A tryptophan on a beta strand marked this site on a bacterial GIY-YIG domain-containing protein. Around it lay nonpolar side chains, charged groups and stretches of backbone open to hydrogen bonding.

Target sequence: MKPWTVYMVRCKDGTLYTGITVDLPARLQVHSEGKGAKYTRGRGPVKLVWSEEGLSESAARKREGEGKKYSRETKEGMARG

Starting antibody Fv: VH: QVQLVQSGAEVKKPGSSVKVSCKASGGTSSNNLISWVRQAPGQGLEWMGWINITDGVTNYAQKFQGRVIITADESSNTAYMELNSLKSEDTAVYYCAKKTGSKFGPPTSSNSGYLDIWGQGTMVTVSS VL: DIVLTQTPLSLPVSLGDQASISCRSSQSYEQYLEQTLLHWYLQKPGQSPKLLIYKASNRFSGVPDRFSGSGSGTDFTLKISRVEAEDLGVYFCSQKSLGGTLTFGAGTKLELK

Predicted starting complex, target first:
């Protein structure tokens, strides 16, 4: 079973984006090169502020959905933690 | 408040295997990663791998790939580390360790990588 | 994998001395991370390691303020302003790679002259 990671990045403009990946280093590079999701294009480079590792694909997709619904304040708390 | 309690010391012969248990108890935590770290006498700390006890997903250090098997029983909140084909250089104290998690809301970040809760250690001696 | 190089490996002191321990990482993550993820542990004889400093400069709960951490990029330092007997033991730095692997430095033994 390939481990999935749920991650949150801070974009250049300060906005926070949640995604999932099986290869976090490669995914961060894609985001910073402006080739990531539509939401992060034009907002790079990005910096990782939070992640959760060791997930099944179904668990990661569920966490991603939960993460996208968090308030900005909650996401900032996650980033600090 | 969270505690990690490990199984007792073991004496093993070369070529055999050992399986050490690590039970998490006390308090609640959203962080489910348990790491295994060993320390040979007079030597430093060596990370062996981790397991997410919820999904059973593992990550192994390259040095131990093929010899270590880390498993978990989520219902008993227990992780296990099995090391096969033991040699005398495997004589060490074996620790489990984890990061304290949040009771509510999202899990604390895995990218921190610090371990604030450590088991008491399990001495494994490999000798003829 | 990350390689962490600690210097010195042995640091003899008298009680009351200042002490300084260095950790150099083979990998800088500044490009990808907001926070420096270098941590320090103290292991006293016969005990499990205990977290001392996390994220380069944050003292863990219960750690006296004579301990301070600093650094960024690849170069990190742990300082003890006035060594006490309870501070003797082996200090380890540690870092997690973006790929999820952990690495420890070889340790610095703080011991009486």
């Amino acid at each position: 079973m390939k481990p999935w990671t749920v991650y949150m990045v801070r974009c250049k403009d300060g906005t926070l984006y949640t995604g999932i990946t099986v290869d976090l280093p490669a995914r961060l590079q894609v985001h910073s090169e402006g080739k990531g999701a539509k939401y992060t294009r034009g907002r790079g480079p990005v910096k990782l502020v939070w992640s959760e590792e060791g997930l099944s694909e179904s668990a990661a997709r569920k966490r991603e959905g939960e993460g996208k619904k968090y308030s900005r304040e909650t996401k900032e708390g996650m980033a600090r933690g | 408040q969270v505690q990690l309690v490990q199984s007792g010391a073991e004496v093993k012969k070369p070529g055999s295997s050992v399986k050490v248990s690590c039970k998490a108890s006390g308090g609640t935590s959203s962080n489910n990663l348990i790491s295994w770290v060993r320390q040979a006498p007079g030597q430093g700390l060596e990370w062996m791998g981790w397991i997410n006890i919820t999904d059973g997903v593992t990550n192994y250090a390259q040095k131990f790939q093929g010899r270590v098997i880390i498993t978990a029983d989520e219902s008993s909140n227990t992780a296990y580390m099995e090391l096969n084909s033991l040699k005398s250089e495997d004589t060490a104290v074996y620790y489990c360790a984890k990061k304290t998690g949040s009771k509510f809301g999202p899990p604390t970040s895995s990218n921190s990588g610090y371990l604030d809760i450590w088991g008491q250690g399990t001495m494994v001696t490999v000798s003829s | 994998d990350i390689v962490l190089t600690q210097t010195p490996l042995s640091l003899p002191v008298s009680l009351g001395d200042q002490a300084s321990i260095s950790c150099r990482s083979s990998q800088s993550y500044e490009q990808y991370l907001e926070q420096t993820l270098l941590h320090w542990y103290l292991q006293k004889p016969g005990q499990s390691p205990k977290l001392l400093i996390y994220k380069a400069s944050n003292r863990f709960s219960g750690v006296p303020d004579r301990f301070s951490g600093s650094g960024s990029g690849t170069d990190f330092t742990l300082k003890i302003s006035r060594v006490e007997a309870e501070d003797l033991g082996v200090y380890f730095c540690s870092q997690k790679s973006l790929g999820g692997t952990l690495t420890f430095g070889a340790g610095t033994k703080l011991e009486l002259k």

Every structure and effect described here came from computer prediction of the interface, not from measurement. Binder residues carry H: for the heavy chain or L: for the light chain, numbered sequentially along each, and unprefixed residues belong to the target.

At the start, CDR-H3 lay against that tryptophan, Trp50, while CDR-H2 met Glu53 through Ser56, CDR-L1 covered Leu48, and CDR-L3 reached Pro25, Leu28 and Glu53. Each trial was built on and compared with the best design so far, called the reference.

## Trial 1: H:Asn111

When H:Asn111 to Ser was introduced, the predicted complex was about as tight as before. Serine kept this CDR-H3 residue's backbone hydrogen bond to Ser51 but gave up its packing on Leu48, suggesting that the packing contributed little. The starting design remained the reference.

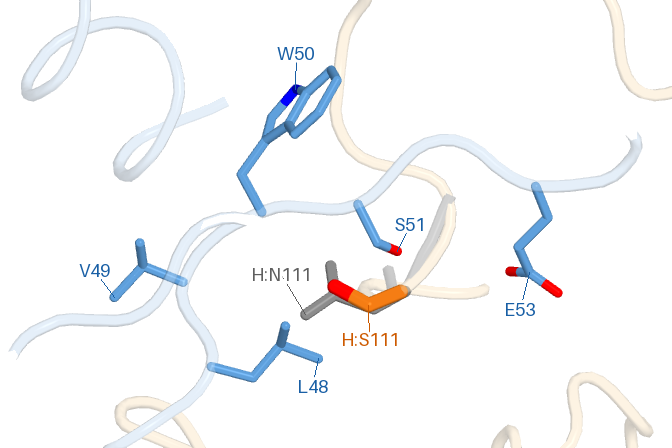
H:Asn111 to Ser, with the old side chain gray, the new one orange, and target residues including Leu48 and Ser51 blue. Throughout, dashed lines are the polar contacts of just the one model drawn; the description keeps to bonds found in a majority of the models.

## Trial 2: H:Leu33, H:Pro106 and L:Leu33

Combining H:Leu33 to Phe, H:Pro106 to Glu and L:Leu33 to Pro left the predicted hold on the target far looser, and the set was discarded. No reliable pose emerged, so the new contacts were unknown. Glutamate may have suited the largely nonpolar Tyr70, Thr74 and Met78 patch poorly, or proline may have distorted CDR-L1 beside Leu48. H:Leu33 had only grazed Glu53.

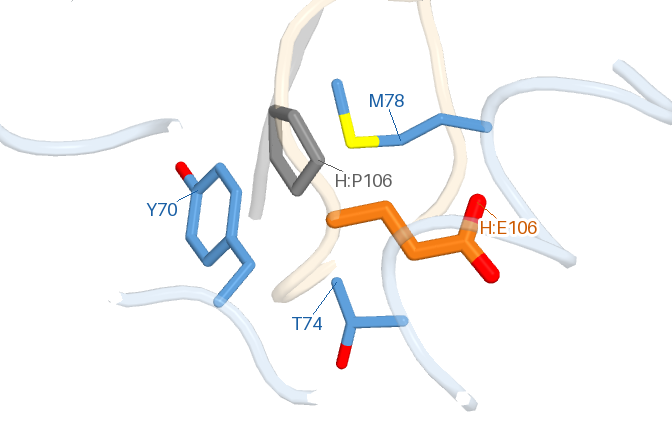
H:Pro106 to Glu near Tyr70, Thr74 and Met78, with the variant laid onto the earlier pose.

## Trial 3: H:Gly105, H:Asn111 and L:Leu33

With H:Gly105 to Leu, H:Asn111 to Asp and L:Leu33 to Tyr in place, the binder roughly matched the reference in predicted binding. H:Leu105, like the glycine, found no lasting contact, and L:Tyr33 still rested on Leu48. H:Asp111 bonded to Ser51 and traded Leu48 for Glu52 and Glu53, while H:Pro107 lost its bond to Trp50. Gains and losses may have cancelled, and none of the mutations was kept.

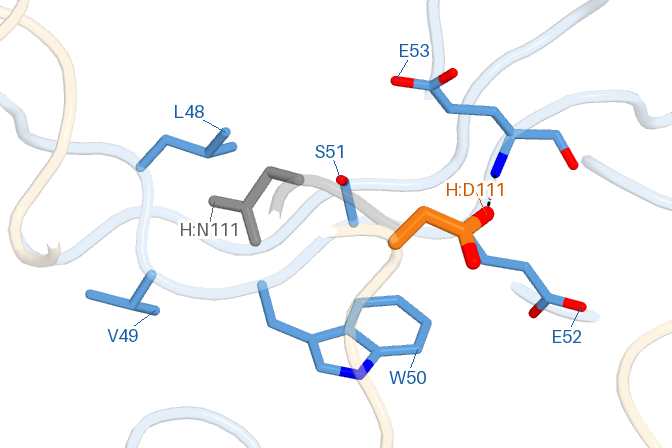
H:Asn111 to Asp beside the target stretch from Leu48 through Glu53.

## Trial 4: L:Gln35

L:Gln35 to Glu left an about equally good binder in the prediction and was not adopted. The glutamine had skimmed Ala79 and Arg80, and the glutamate merely brushed Ala79, forming no salt bridge with the arginine. An opposite charge nearby did not guarantee a pairing.

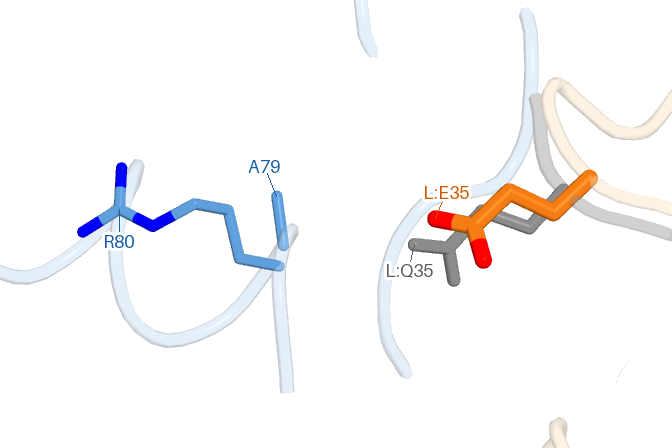
L:Gln35 to Glu near Ala79 and Arg80.

## Trial 5: H:Ser109, L:Leu33 and L:Leu98

Together, H:Ser109 to Trp, L:Leu33 to Asn and L:Leu98 to Phe appeared detrimental to predicted binding and were dropped. H:Ser109 had rested against Trp50 and hydrogen-bonded to the Ser51 backbone, whereas tryptophan made no stable contact, perhaps for lack of room. L:Asn33 still met Leu48, and L:Phe98 added Leu24 and Leu48 to its partners. The lost serine was a plausible cause, though it was not tested alone.

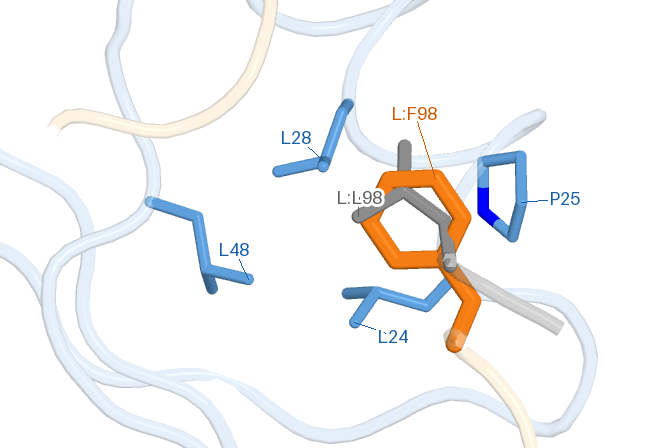
L:Leu98 to Phe among Leu24, Pro25, Leu28 and Leu48.

## Trial 6: H:Pro107

When H:Pro107 to Leu was introduced, the modelled complex was weaker, so proline stayed. It had packed against Trp50 and Glu52, with its backbone hydrogen-bonded to Trp50. Leucine lay against Arg63, Glu66 and Tyr70 instead, and neighbouring H:Pro106 lost Tyr70 and Thr74. Proline's ring restricts the backbone and probably held the loop in a shape that fitted Trp50.

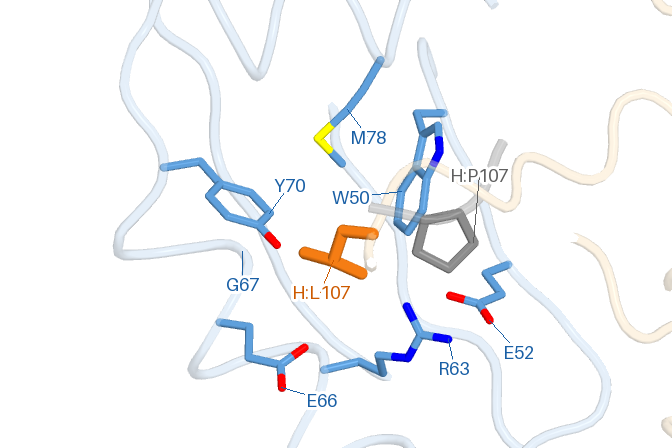
H:Pro107 to Leu with Trp50, Glu52, Arg63, Glu66 and Tyr70, the old binder laid onto the new pose.

## Trial 7: L:Glu34, L:Leu98 and L:Gly99

L:Glu34 to Asp, L:Leu98 to Asn and L:Gly99 to Arg left the computed hold far looser than the reference's, and all were rejected. The variant could not be placed with confidence, leaving only the old contacts as clues. The shorter aspartate may have missed the salt bridge to Arg10, while polar asparagine and bulky arginine may have fitted poorly around Pro25 and Leu28.

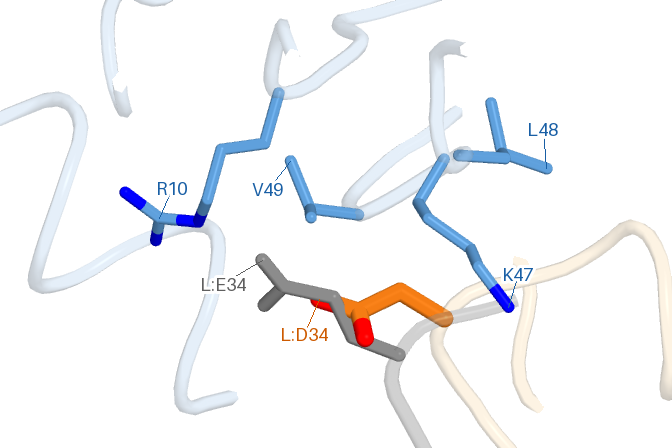
L:Glu34 to Asp with Arg10, Lys47, Leu48 and Val49.

## Trial 8: H:Asp55

With H:Asp55 to Glu in place, the binder was predicted to outperform the reference. In CDR-H2, aspartate had hydrogen-bonded to the Ser56 backbone. Glutamate kept that bond, also bonded to the Ser56 side chain, and settled against Gly54 and Leu55. Since the charge was unchanged, the gain probably came from the reach and packing surface of the extra methylene group. This variant became the reference.

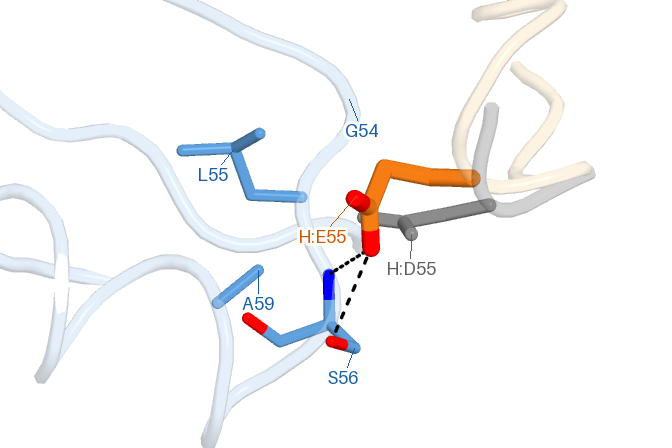
H:Asp55 to Glu beside Gly54, Leu55, Ser56 and Ala59.

## Trial 9: L:Gly99

L:Gly99 to Phe left a binder of about equal predicted strength and was not retained. Phenylalanine packed against Pro25, which glycine had hardly reached, while L:Glu34 exchanged its Lys47 contact for a backbone bond with Leu48. The added nonpolar contact brought no clear net benefit.

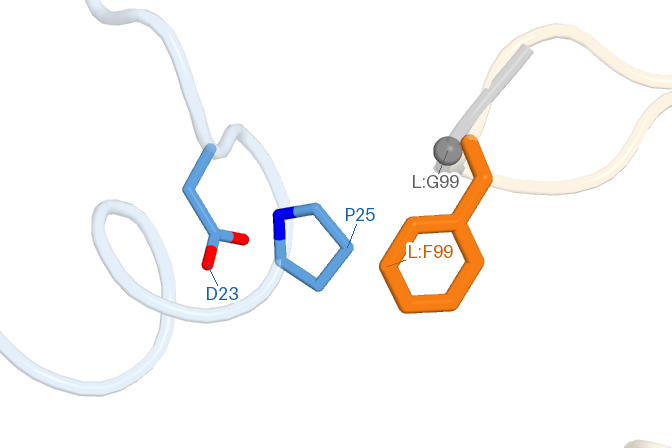
L:Gly99 to Phe near Asp23 and Pro25.

## Trial 10: L:Lys96

L:Lys96 to Val appeared harmful to modelled binding, and lysine stayed. Its long, positive side chain had formed a salt bridge from CDR-L3 to Glu53, whereas short, neutral valine made no consistent contact. H:Pro107 also came away from Trp50, suggesting that the lysine helped position the wider interface.

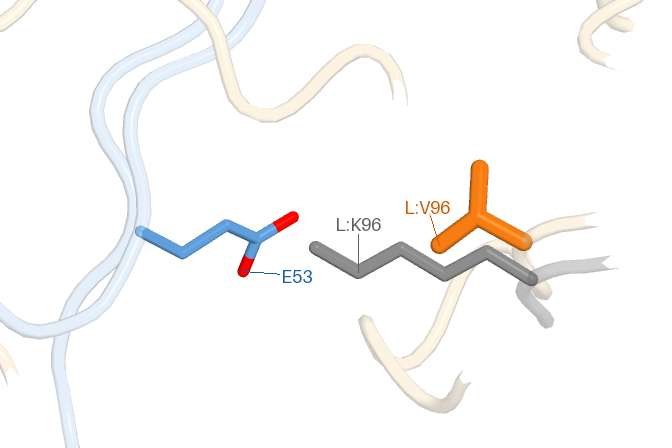
L:Lys96 to Val with Glu53.

## Trial 11: H:Val57, L:Glu30 and L:Leu33

When H:Val57 to Ile, L:Glu30 to Lys and L:Leu33 to Val were introduced, the predicted complex was tighter. H:Ile57 kept Pro3 and Gly54 and extended to Leu55 and Ser56. L:Lys30 preserved the backbone bond to Lys47, and L:Val33 the packing on Leu48. Elsewhere, L:Glu34, L:Gln35 and L:Lys55 gained bonds to the backbones of Leu48, Ala79 and Arg80, respectively.

Fuller CDR-H2 packing or a better-seated light chain could have explained the gain, so no single mutation earned the credit. All three passed into the new reference.

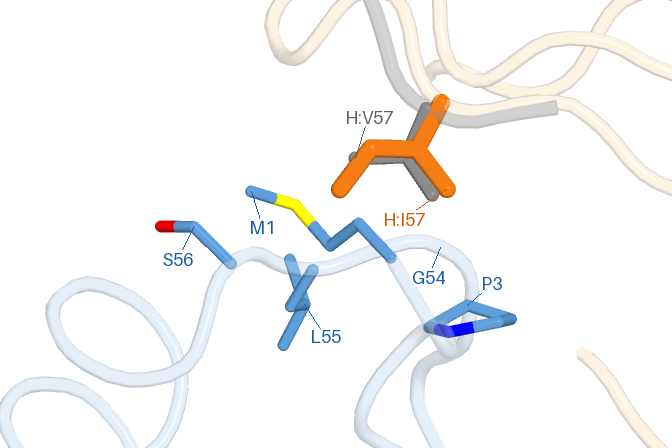
H:Val57 to Ile beside Pro3, Gly54, Leu55 and Ser56.

## Trial 12: H:Leu33, H:Ser109 and L:Leu98

H:Leu33 to Ile, H:Ser109 to Gly and L:Leu98 to Tyr loosened the predicted hold and were set aside. H:Ile33 still only grazed Glu53. H:Gly109 lost serine's packing on Trp50 and its bond to Ser51, and L:Tyr98 exchanged Leu28 for Leu24. As in trial 5, H:Ser109 was replaced just as L:Leu98 became aromatic, so their effects could not be separated.

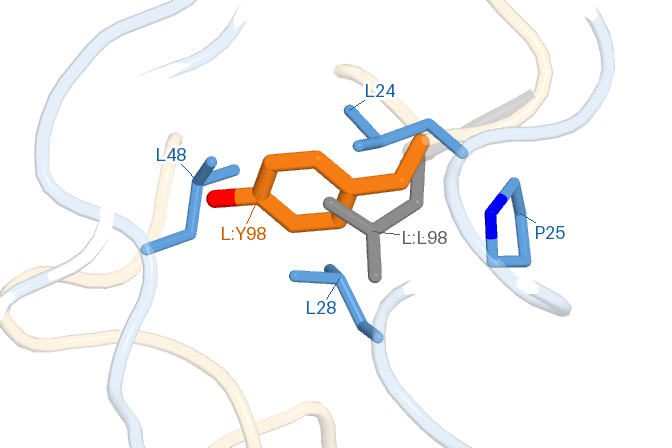
L:Leu98 to Tyr among Leu24, Pro25, Leu28 and Leu48.

## Trial 13: H:Glu55, H:Ile57 and H:Pro107

With H:Glu55 to Tyr, H:Ile57 to Ser and H:Pro107 to Ser in place, the binder was computed to underperform the reference. H:Tyr55 lay on Leu55 and Ala59 without bonding to Ser56. H:Ser57 bonded to the Gly54 backbone but lost Pro3, Leu55 and Ser56, and H:Ser107 let go of Trp50. Any of these losses could have contributed, and the reference stood.

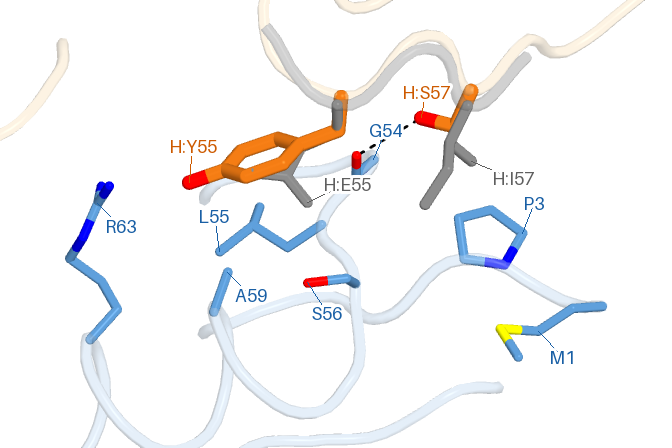
H:Glu55 to Tyr and H:Ile57 to Ser near Pro3, Gly54, Leu55, Ser56 and Ala59.

## Trial 14: H:Pro107, H:Asn111 and L:Glu34

H:Pro107 to Phe, H:Asn111 to Ile and L:Glu34 to Trp left a weaker predicted binder and were not kept. H:Phe107 touched Trp50 and Arg63 but lacked the backbone bond to Trp50. H:Ile111 packed along Leu48 through Trp50 but lost the side-chain bond to Ser51 that asparagine made in this reference. L:Trp34 lay on Lys47, giving up the Arg10 salt bridge and the Leu48 bond. Nonpolar bulk apparently did not repay the lost polar interactions.

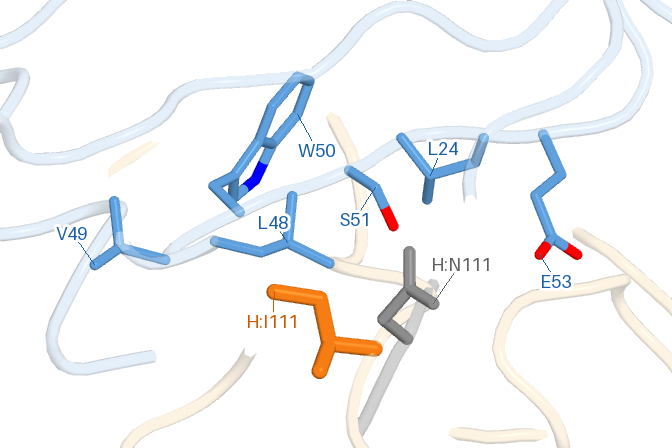
H:Asn111 to Ile beside Leu48, Val49, Trp50 and Ser51.

## Trial 15: H:Thr108

H:Thr108 to Pro appeared largely inconsequential for predicted binding, and threonine stayed. Both residues made only glancing contact with Trp50 and Ser51. The loop seemed to accommodate a more rigid residue here without profiting from it.

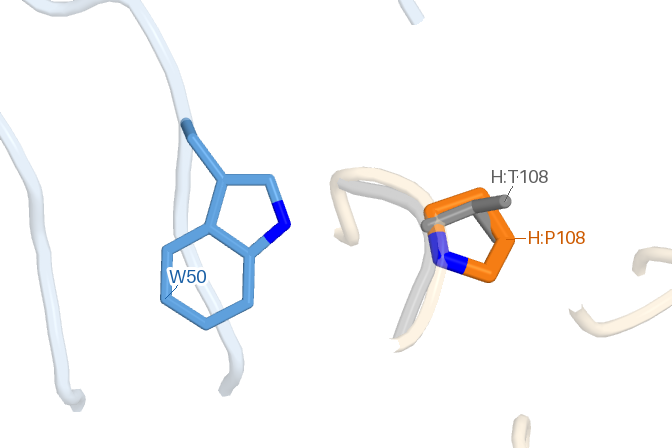
H:Thr108 to Pro near Trp50.

## Trial 16: L:Gly99

When L:Gly99 to Ser was introduced, the computed complex was scarcely different in strength, and glycine remained. Serine only brushed Pro25 and Glu53, and its hydroxyl found no hydrogen-bond partner on the target. Taken with the earlier phenylalanine, this suggested a position with some room but little to gain.

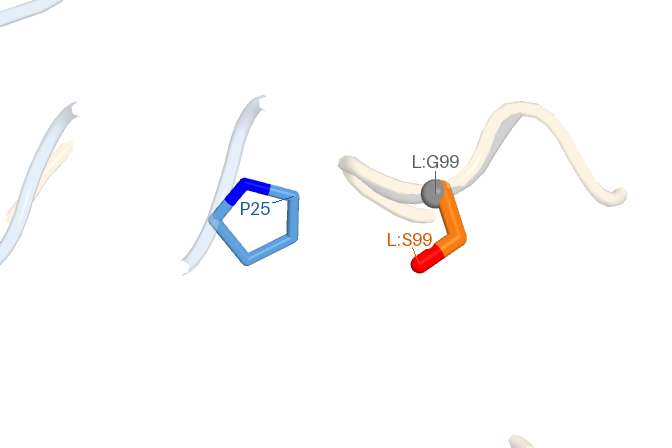
L:Gly99 to Ser near Pro25.

## Trial 17: H:Ser110, L:Gln35 and L:Gly100

H:Ser110 to Asn, L:Gln35 to Asn and L:Gly100 to Arg left the modelled hold looser and were discarded. H:Asn110 reproduced serine's contacts with Ser51 through Glu53. The shorter L:Asn35 bonded to the backbone of Ala79 but no longer Arg80, and L:Arg100 reached Pro3. Elsewhere, H:Asn52 lost its Glu53 bond and the CDR-H3 prolines shifted contacts. These scattered changes pointed to no clear cause.

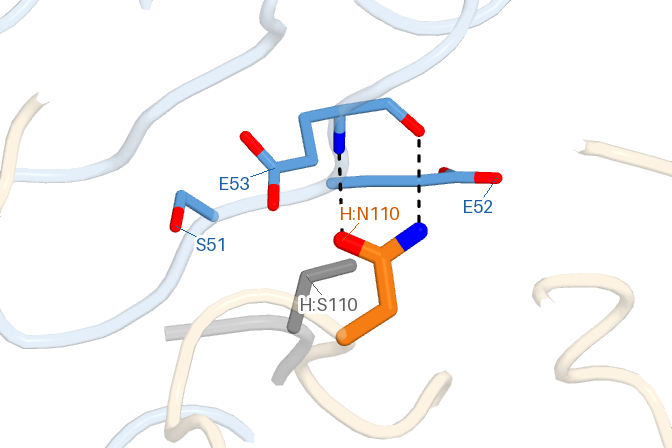
H:Ser110 to Asn beside Ser51, Glu52 and Glu53.

## Trial 18: H:Ile53

With H:Ile53 to Val in place, the binder approximately matched the reference in the prediction, and isoleucine was retained. Neither side chain engaged the target steadily, which probably explained why trimming this CDR-H2 residue mattered so little.

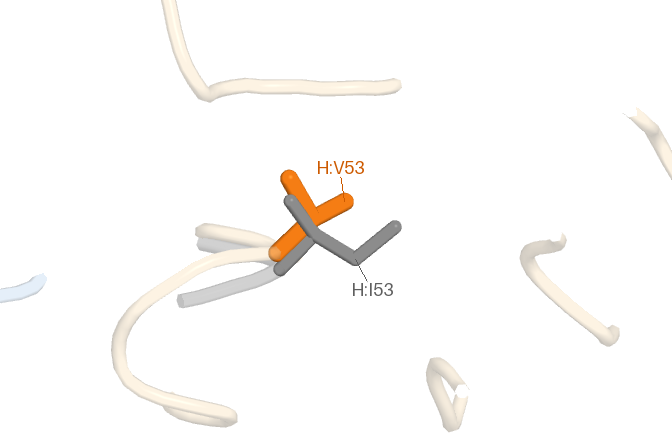
H:Ile53 to Val, with no target residue close enough to be drawn.

## What the predictions favored

The best design overall came from trial 11 and was predicted to bind better than the start, with a confidently modelled interface. It carried H:Asp55 to Glu, H:Val57 to Ile, L:Glu30 to Lys and L:Leu33 to Val.

Final design: VH: QVQLVQSGAEVKKPGSSVKVSCKASGGTSSNNLISWVRQAPGQGLEWMGWINITEGITNYAQKFQGRVIITADESSNTAYMELNSLKSEDTAVYYCAKKTGSKFGPPTSSNSGYLDIWGQGTMVTVSS VL: DIVLTQTPLSLPVSLGDQASISCRSSQSYKQYVEQTLLHWYLQKPGQSPKLLIYKASNRFSGVPDRFSGSGSGTDFTLKISRVEAEDLGVYFCSQKSLGGTLTFGAGTKLELK

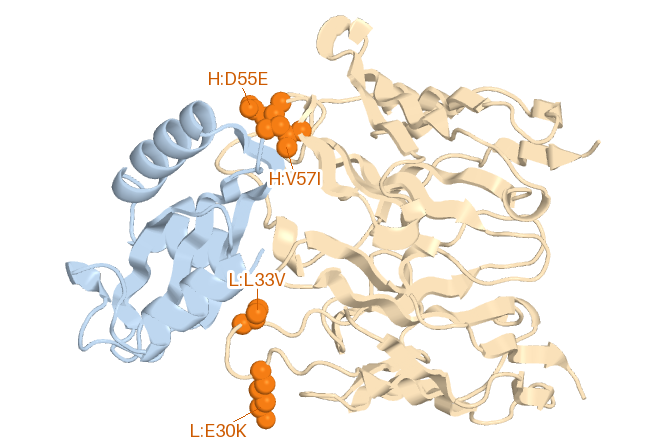
The whole final complex, with the target pale blue, the binder pale orange and the side chains that differ from the start as orange spheres.

The predictions favored a binder that followed the target's backbone from Lys47 through Ser56 with hydrogen bonds and close packing. Around Trp50, that meant compact CDR-H3 residues, most clearly H:Pro107, and probably H:Pro106 and the small, polar H:Ser109 and H:Ser110. Near Ser56, they preferred the longer acid H:Glu55, accompanied by nonpolar H:Ile57, whose own contribution was never isolated.

On the light chain, they favored positive L:Lys96 opposite Glu53 and, on evidence from combined mutations, negative L:Glu34 opposite Arg10 and aliphatic L:Leu98 against Pro25 and Leu28. H:Trp50, H:Asn52, L:Tyr32 and L:Lys55 also contacted the target but were never varied.

Changes at the fringes, such as H:Ile53, H:Thr108 and L:Gly99, offered no predicted gain. The predictions argued against replacing the CDR-H3 prolines, removing salt bridges, or trading hydrogen bonds for nonpolar bulk.